Designing a nanobody against a cyanobacterial DUF732 protein

A phenylalanine ends the target chain, and the starting nanobody surrounds it with side chains from CDR1, CDR3 and the framework. The target is a DUF732 domain-containing protein from Cyanophyceae, and the site spans its C-terminal tail and a neighboring, largely helical surface.

Target sequence: MRRYLLALSFAGCLAIAVPPQVHSQSNVLDPVRPKNSPLAKSMCDQFRKLNAQGISAKSQASISSLASSQGLSYIDADVRTTYVIAIHCSTVF

Starting nanobody: QLQLVESGGGLVQAGGSMRLSCAASRNIGSYLMGWHRQAPGKQRELVAKIYGGVTGYADSVKGRFTISRDNTKNTVYLQMNSLKVEDTAVYYCAALGFGSHFPYWGQGTQVTVSS

Structure prediction before any mutation:
């Protein structure tokens, strides 16, 4: 019966709330950044089909569908969509 | 409602240069802006686009055409250099905003490149 109490230094940052002060564009854009990204190619194909029906790839319905299917917020889906249109989809607008 | 008015088209000799302007009725800083063209007997094709400093070009115009914008004048430009007869088309300005269901289109300006 005698215990040692030597625990004064806590650097345990355990339940770390990383403040999302800046939304990291790398998480949103990284899957579609490579020139041959399978996700970007799939998105371009979908956007071409929408454009053939007279529907913009940036329509609310298109972005909401992508947000749901890709597990993104609406804003992040719009950012990813805009990047894919701007960089990968030569015939999409 | 956004209105787009193209200007600067006309007749130019092959190898020449021309600058198109697209004047917008509102601030365009939040819009995806684009230039499209439609040649006789062909489908309308995207030529160039710009959003947030990111630009894209059709392969047929890379190195010859430059898209730019001046947000203080609500204007988008297409600088066209080393023009070819194949560049002959009606050129359309387009704008796509967040939450828009359809792009806004201008009425177009004719560009004719003679040999």
């Amino acid at each position: 019966m005698r215990r040692y109490l030597l625990a004064l230094s806590f650097a345990g940052c355990l339940a770390i709330a990383v403040p999302p002060q800046v939304h990291s564009q790398s998480n949103v854009l990284d899957p579609v950044r490579p020139k041959n990204s399978p996700l970007a190619k799939s998105m371009c194909d979908q956007f071409r089909k929408l454009n053939a029906q007279g529907i913009s790839a940036k329509s609310q319905a298109s972005i909401s569908s992508l947000a749901s299917s890709q597990g993104l917020s609406y804003i992040d889906a719009d950012v990813r969509t805009t990047y894919v249109i701007a960089i990968h989809c030569s015939t999409v607008f | 409602q956004l209105q787009l008015v193209e200007s600067g088209g006309g007749l130019v000799q092959a190898g020449g240069s021309m600058r198109l302007s697209c004047a917008a009725s509102r601030n365009i800083g939040s819009y995806l802006m684009g230039w499209h063209r439609q040649a006789p007997g062909k489908q309308r094709e995207l030529v160039a686009k710009i959003y947030g400093g990111v630009t894209g070009y059709a392969d047929s115009v890379k190195g010859r055409f430059t898209i730019s914008r001046d947000n203080t004048k609500n204007t988008v430009y297409l600088q066209m250099n080393s023009l070819k007869v194949e560049d002959t088309a009606v050129y359309y300005c387009a704008a796509l905003g967040f939450g828009s269901h359809f792009p806004y289109w201008g009425q177009g300006t004719q560009v004719t490149v003679s040999s």

Every structure here is predicted, and every effect comes from comparing computed interfaces rather than from measurement. Each mutant is built on the template, meaning the best design so far. Numbering runs sequentially along each chain, not by an antibody scheme, and residues belong to the nanobody unless marked as the target's.

1. G97Q/G99D/S100H replaces three small CDR3 residues that only graze target K58. The change seems to hurt predicted binding. The mutant cannot be placed reliably, perhaps because the loop needs backbone shapes that glycine adopts easily.

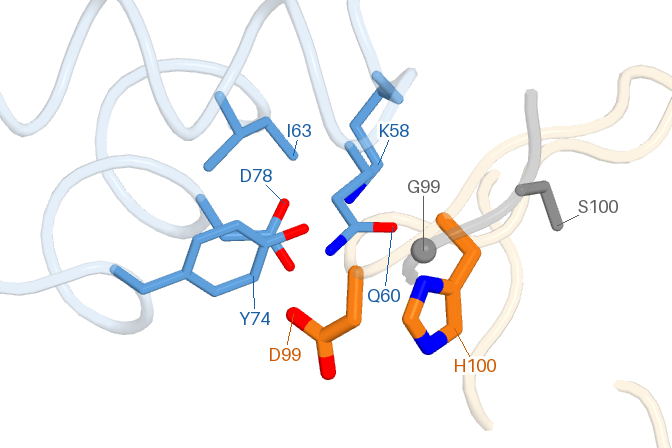
G99D and S100H laid onto the template's pose near target K58 and D78, with old side chains gray, new ones orange and target residues blue. Here and below, any dashes link polar atoms that lie close in one sampled model; the discussion ignores those that don't recur across predictions.

2. F98Y/S100Q alters a CDR3 ring resting on target D78 and a serine skimming target K58. Bottom line: greatly improved predicted binding, making this the template. Y98 lies against target V79 and T82, Q100 still only skims target K58, and H101 gains a hydrogen bond to that lysine's backbone, although Y51 leaves target T82. Tyrosine may suit this partly polar helix face, but neither mutation is tested alone.

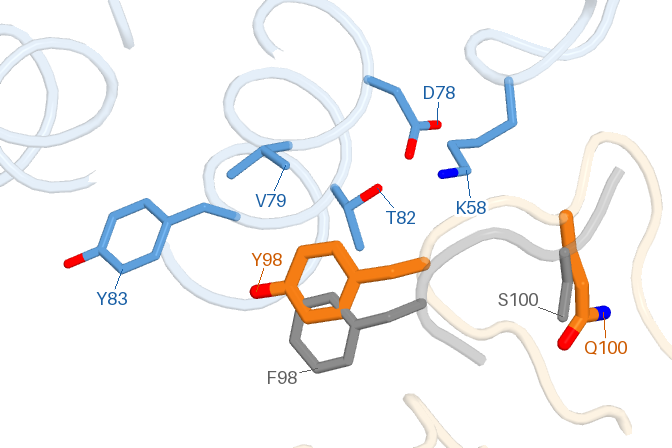
F98Y and S100Q near target K58, D78, V79 and T82, with the old binder laid onto the new pose.

3. G56D adds a side chain at a CDR2 position with no steady target contact. It is worth a look, because it improves modelled binding, and it joins the template. D56 meets target S90 and hydrogen-bonds to the backbone of target T91, while G97's backbone gains a bond to target K58. The carboxylate probably suits the exposed backbone of the target's tail.

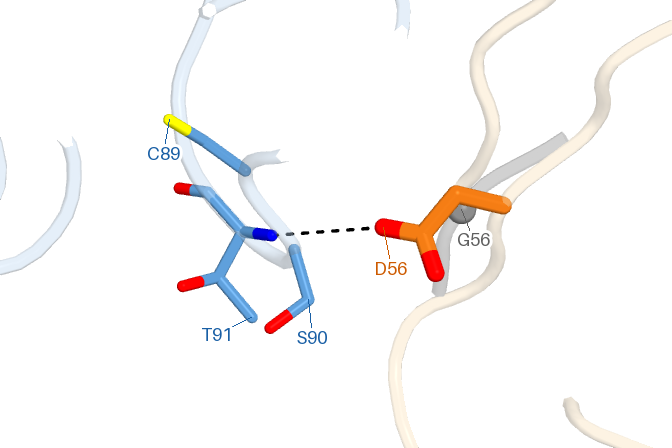
G56D beside target C89, S90 and T91.

4. G99R replaces a CDR3 glycine whose backbone now hydrogen-bonds to target D78. The change seems to hurt in the model. The bond survives, so the contacts do not explain the loss, though arginine may restrict a turn that favors glycine.

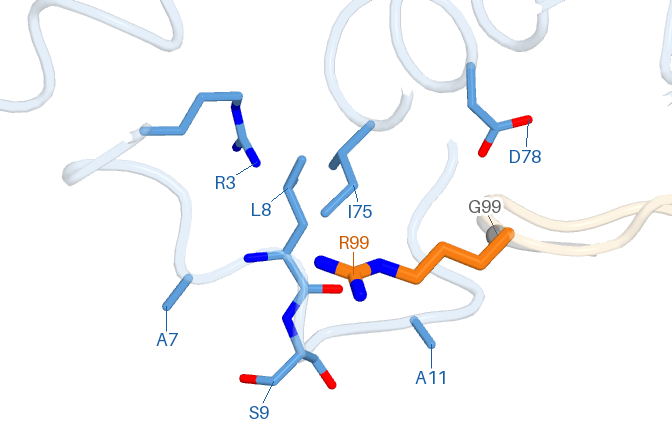
G99R near target R3, I75 and D78, with the old binder laid onto the new pose.

5. H101P removes a CDR3 histidine that touches target Q60 and Y74 and hydrogen-bonds to both that tyrosine and the backbone of target K58. Bottom line: improved predicted binding, and a new template. P101 merely brushes target K58, so contacts cannot account for the gain. Proline may stiffen the loop in a useful shape.

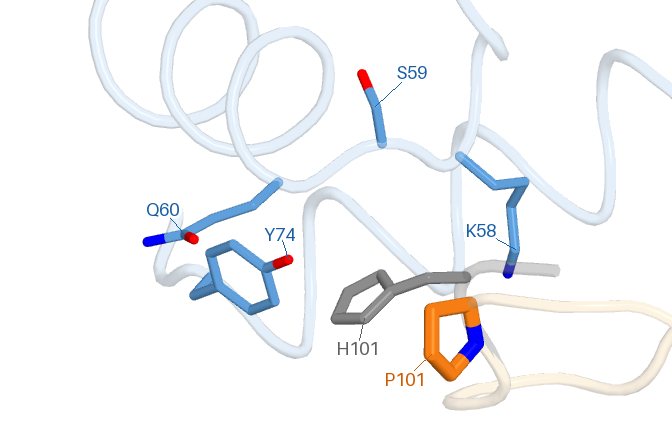
H101P near target K58, Q60 and Y74.

6. V54L lengthens a CDR2 side chain lying against target I87. It deserves a look, because it sharply impairs computed binding. L54 keeps the same partner, leaving the cause unclear. Leucine's different branching may fit poorly in this particular template.

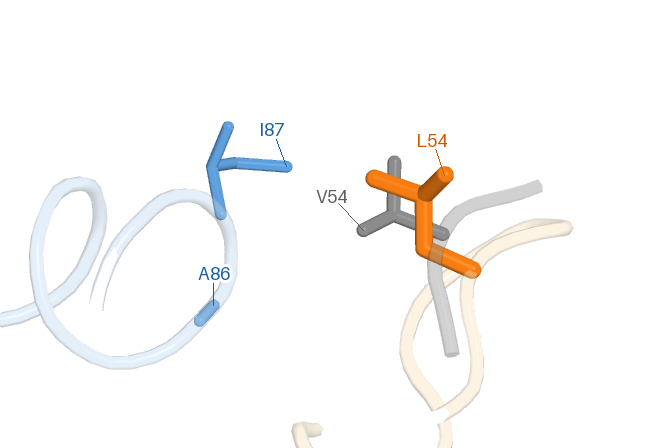
V54L beside target A86 and I87.

7. Y51L/V54L changes two CDR2 residues that share target I87, with Y51 also covering target A86. The pair seems to hurt predicted binding badly. L51 scarcely reaches target T82, L54 has no steady partner, and D56 and Q100 lose hydrogen bonds. New contacts from K49 and P101 apparently cannot make up for uncovering this hydrophobic patch.

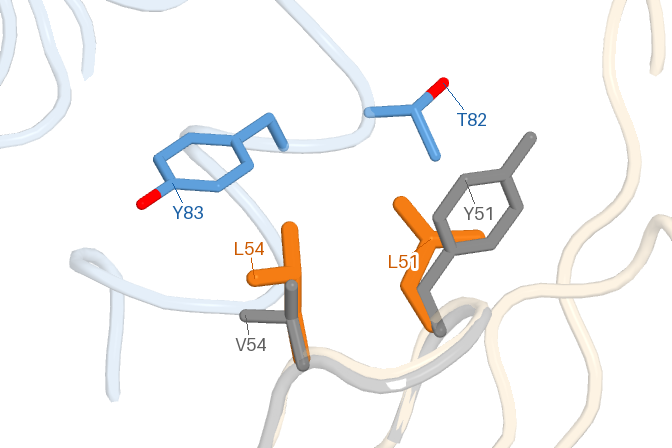
Y51L and V54L near target T82 and Y83, with the old binder laid onto the new pose.

8. F102G strips a CDR3 ring that makes no lasting target contact. Bottom line: poorer predicted binding. G102 grazes target K58, and L32 and L96 gain target I85, but V54 loses target I87. These distant changes suggest that the nanobody settles slightly differently, at CDR2's expense.

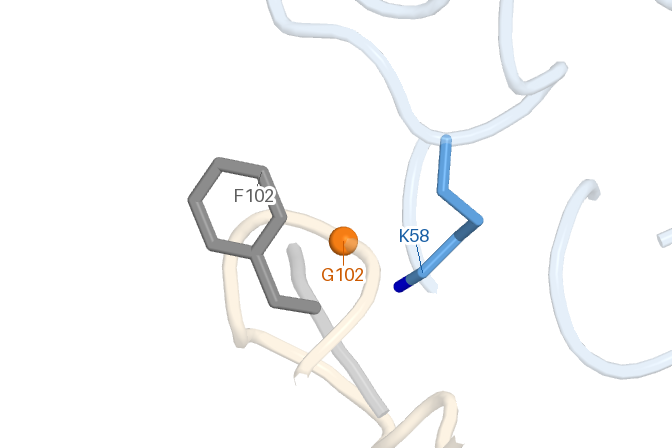
F102G near target K58.

9. Y51F/Q100A removes the hydroxyl from the ring covering target A86 and I87 and shortens a CDR3 residue whose backbone bonds to target K58. The pair merits attention, because it impairs modelled binding. F51 keeps both partners, but A100 loses the bond, while P101 and F102 pick up target S56. A shifted CDR3 is plausible, though the missing hydroxyl could also matter.

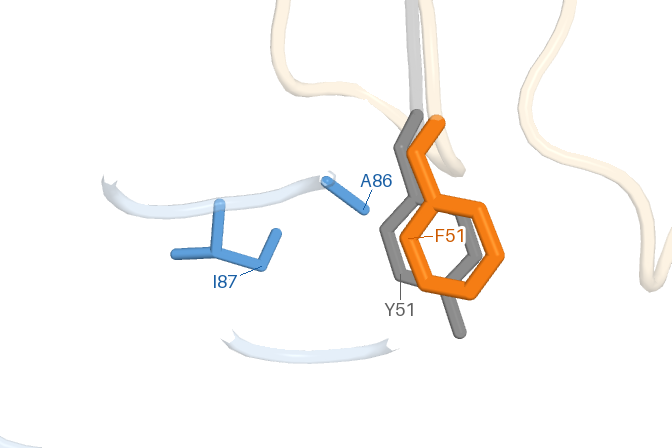
Y51F beside target A86 and I87.

10. L32M/Y98G/G99F changes a CDR1 leucine on target A86 and F93, the tyrosine on target V79, T82 and Y83, and the glycine bonded to target D78. The combination seems to hurt severely in the prediction. No dependable binding arrangement emerges, possibly because CDR3 loses a ring at one position and gains bulk at the next.

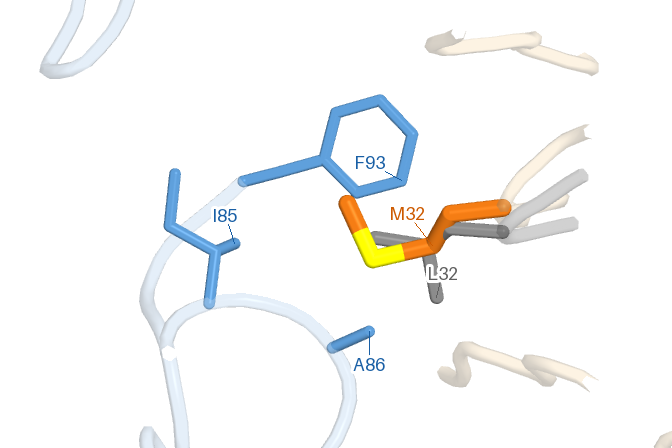
L32M near target I85, A86 and F93.

11. G34F puts a ring on a CDR1 glycine lying just within reach of target F93. Bottom line: much poorer predicted binding. The model finds no convincing placement. The glycine probably leaves room for target F93, and the added ring would compete for that space.

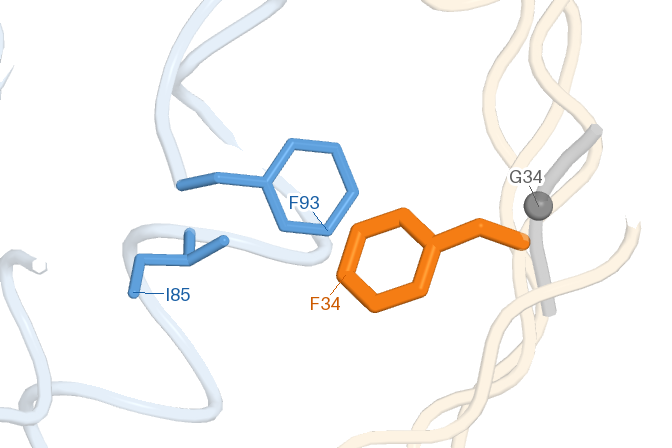
G34F near target I85 and F93.

12. K49W/P103Y replaces two residues flanking target F93; K49, in CDR2, also hydrogen-bonds to the backbone of target I85, C89 and V92. The pair is worth a look, because it greatly impairs computed binding. The mutant's position is uncertain. Tryptophan cannot bridge several carbonyls as lysine's amino group can, and either new ring might crowd target F93.

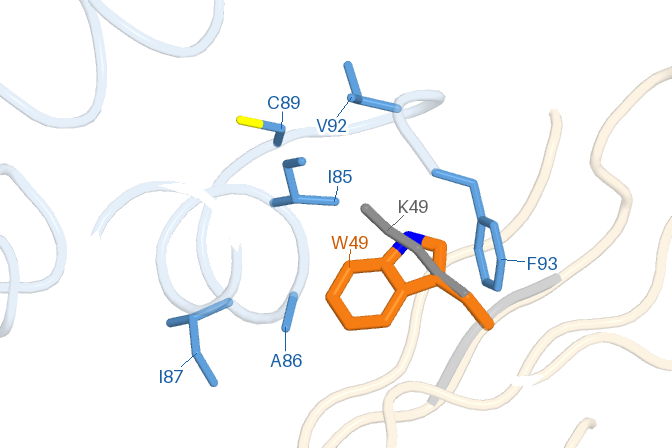
K49W laid onto the template's pose near target I85, C89, V92 and F93.

13. D56T/L96W/Q100W alters the aspartate on target S90 and T91, a CDR3 leucine against target K58 and F93, and the glutamine whose backbone bonds to target K58. The change seems to hurt predicted binding heavily. No reliable complex results. Crowding by the tryptophans and loss of the carboxylate are both possible causes.

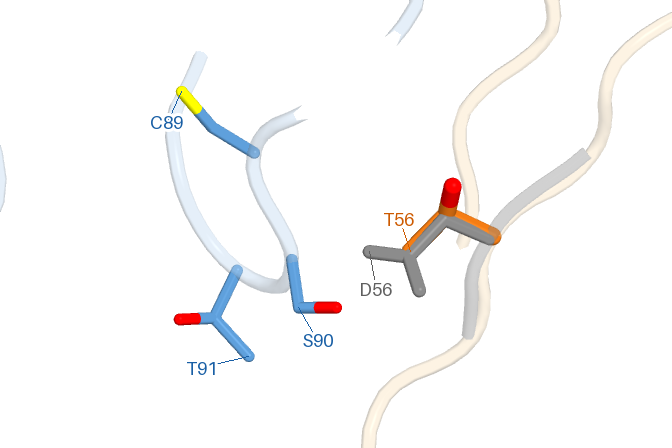
D56T laid onto the template's pose near target C89, S90 and T91.

14. Y98G removes only the CDR3 side chain spanning target V79, T82 and Y83. Bottom line: far poorer modelled binding. G98 holds no steady contact, G97 and Q100 lose their bonds to target K58, and D56 slips off target S90. The ring therefore appears to anchor the loop and steady contacts beyond its own.

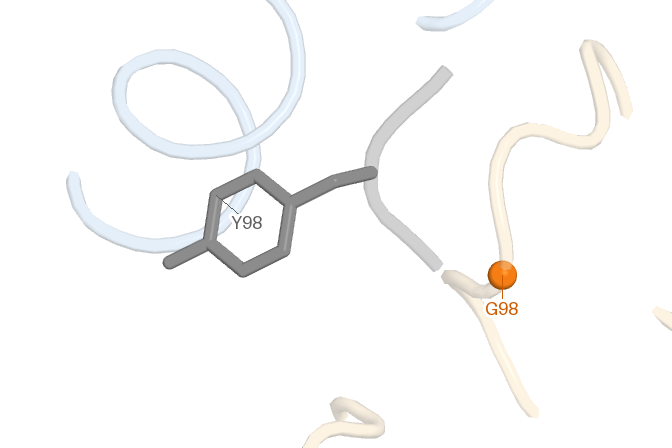
Y98G with the old binder laid onto the new pose and no target residue close enough to draw.

15. L32A/P101H/F102G changes the leucine on target A86 and F93, the proline grazing target K58, and a ring with no steady partner. The trio bears examining, because it strongly impairs predicted binding. A32 hardly reaches its former partners, and H101 and G102 make no stable contact, though L96 gains target I85. Looser packing around target F93 and a floppier CDR3 may both contribute.

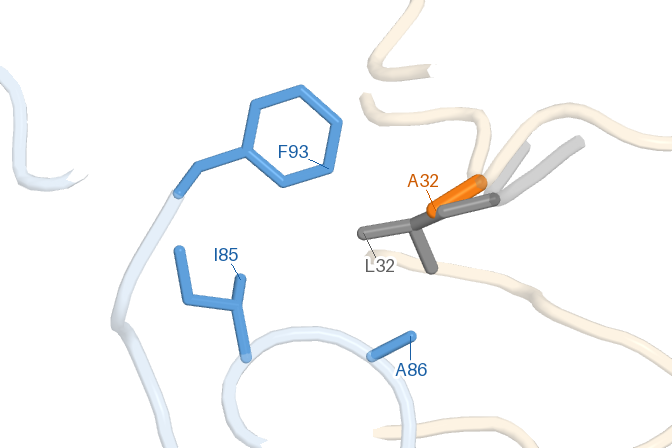
L32A near target I85, A86 and F93.

16. L32F/G34R enlarges two CDR1 residues, the leucine on target A86 and F93 and the glycine bordering target F93. The change seems to hurt computed binding greatly. As with G34F, the nanobody cannot be positioned with confidence, which is consistent with an overfilled pocket. Burying arginine's charge could add to the cost.

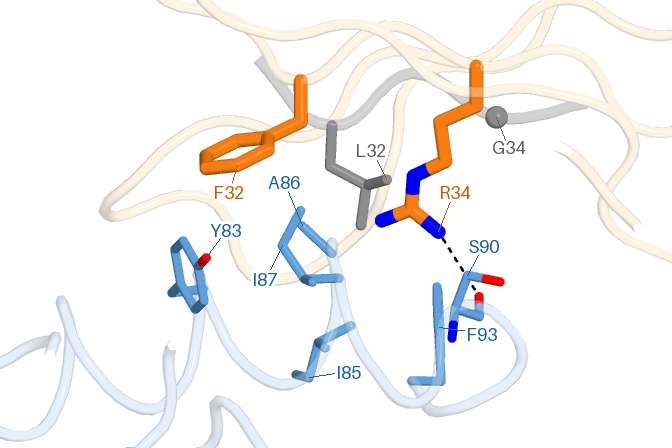
L32F and G34R near target I85, A86 and F93.

17. V54L/F102G/P103T changes the valine on target I87, the CDR3 ring without a steady partner, and the proline against target F93. Bottom line: improved predicted binding, so this becomes the template. L54 keeps target I87, G102 forms a backbone-to-backbone hydrogen bond with target K58, and T103 lightly touches target S56, K58 and F93. L32 and L96 gain target I85, and Q100's backbone bonds to target D78. V54L and F102G each fare worse alone, so context matters. Replacing the proline may let G102 approach the target, but no mutant isolates P103T.

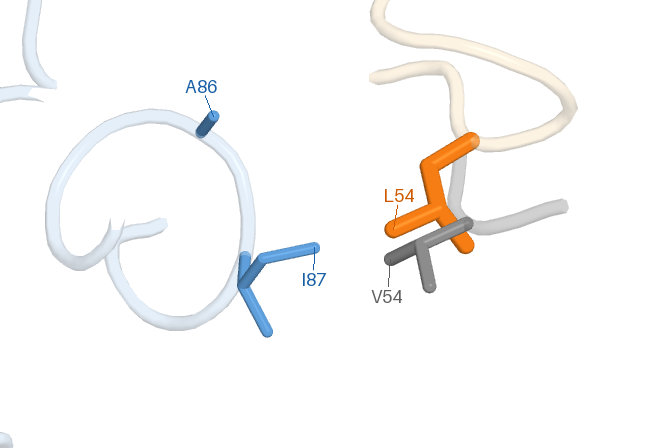
V54L beside target A86 and I87.

This last template is the best design overall and is predicted to bind far better than the start. It carries V54L/G56D/F98Y/S100Q/H101P/F102G/P103T.

Final nanobody: QLQLVESGGGLVQAGGSMRLSCAASRNIGSYLMGWHRQAPGKQRELVAKIYGGLTDYADSVKGRFTISRDNTKNTVYLQMNSLKVEDTAVYYCAALGYGQPGTYWGQGTQVTVSS

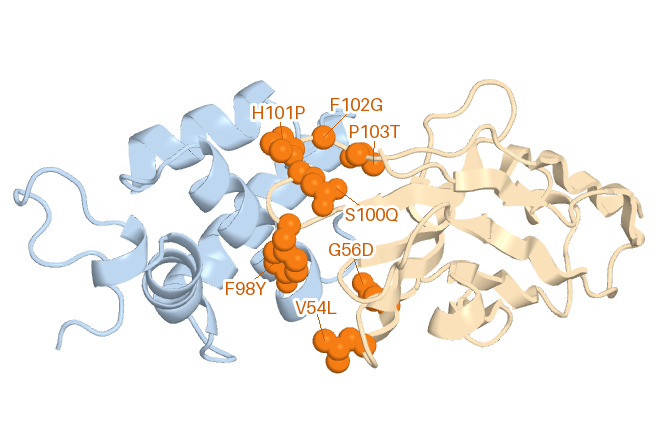
The final complex, with the target pale blue, the binder pale orange and side chains that differ from the start as orange spheres.

The predictions favor a binder that cups target F93 with L32, H36, L46, A94 and L96, leaves space at G34, and uses K49 to hydrogen-bond to the nearby target backbone. In CDR2 they also favor tyrosine at 51 over target A86 and I87, and aspartate at 56 beside target S90 and T91. Position 54 offers an aliphatic side chain to target I87, with leucine favored only alongside F102G/P103T.

In CDR3, the models prefer tyrosine at 98 against the target helix, glycines at 97 and 99, and a backbone able to bond to target K58 and D78. They also favor proline at 101, which in the final design rests on target I63, Y74, I75 and D78. They argue against adding bulk around target F93, replacing K49 with a large aromatic residue, or removing the rings at 51 and 98.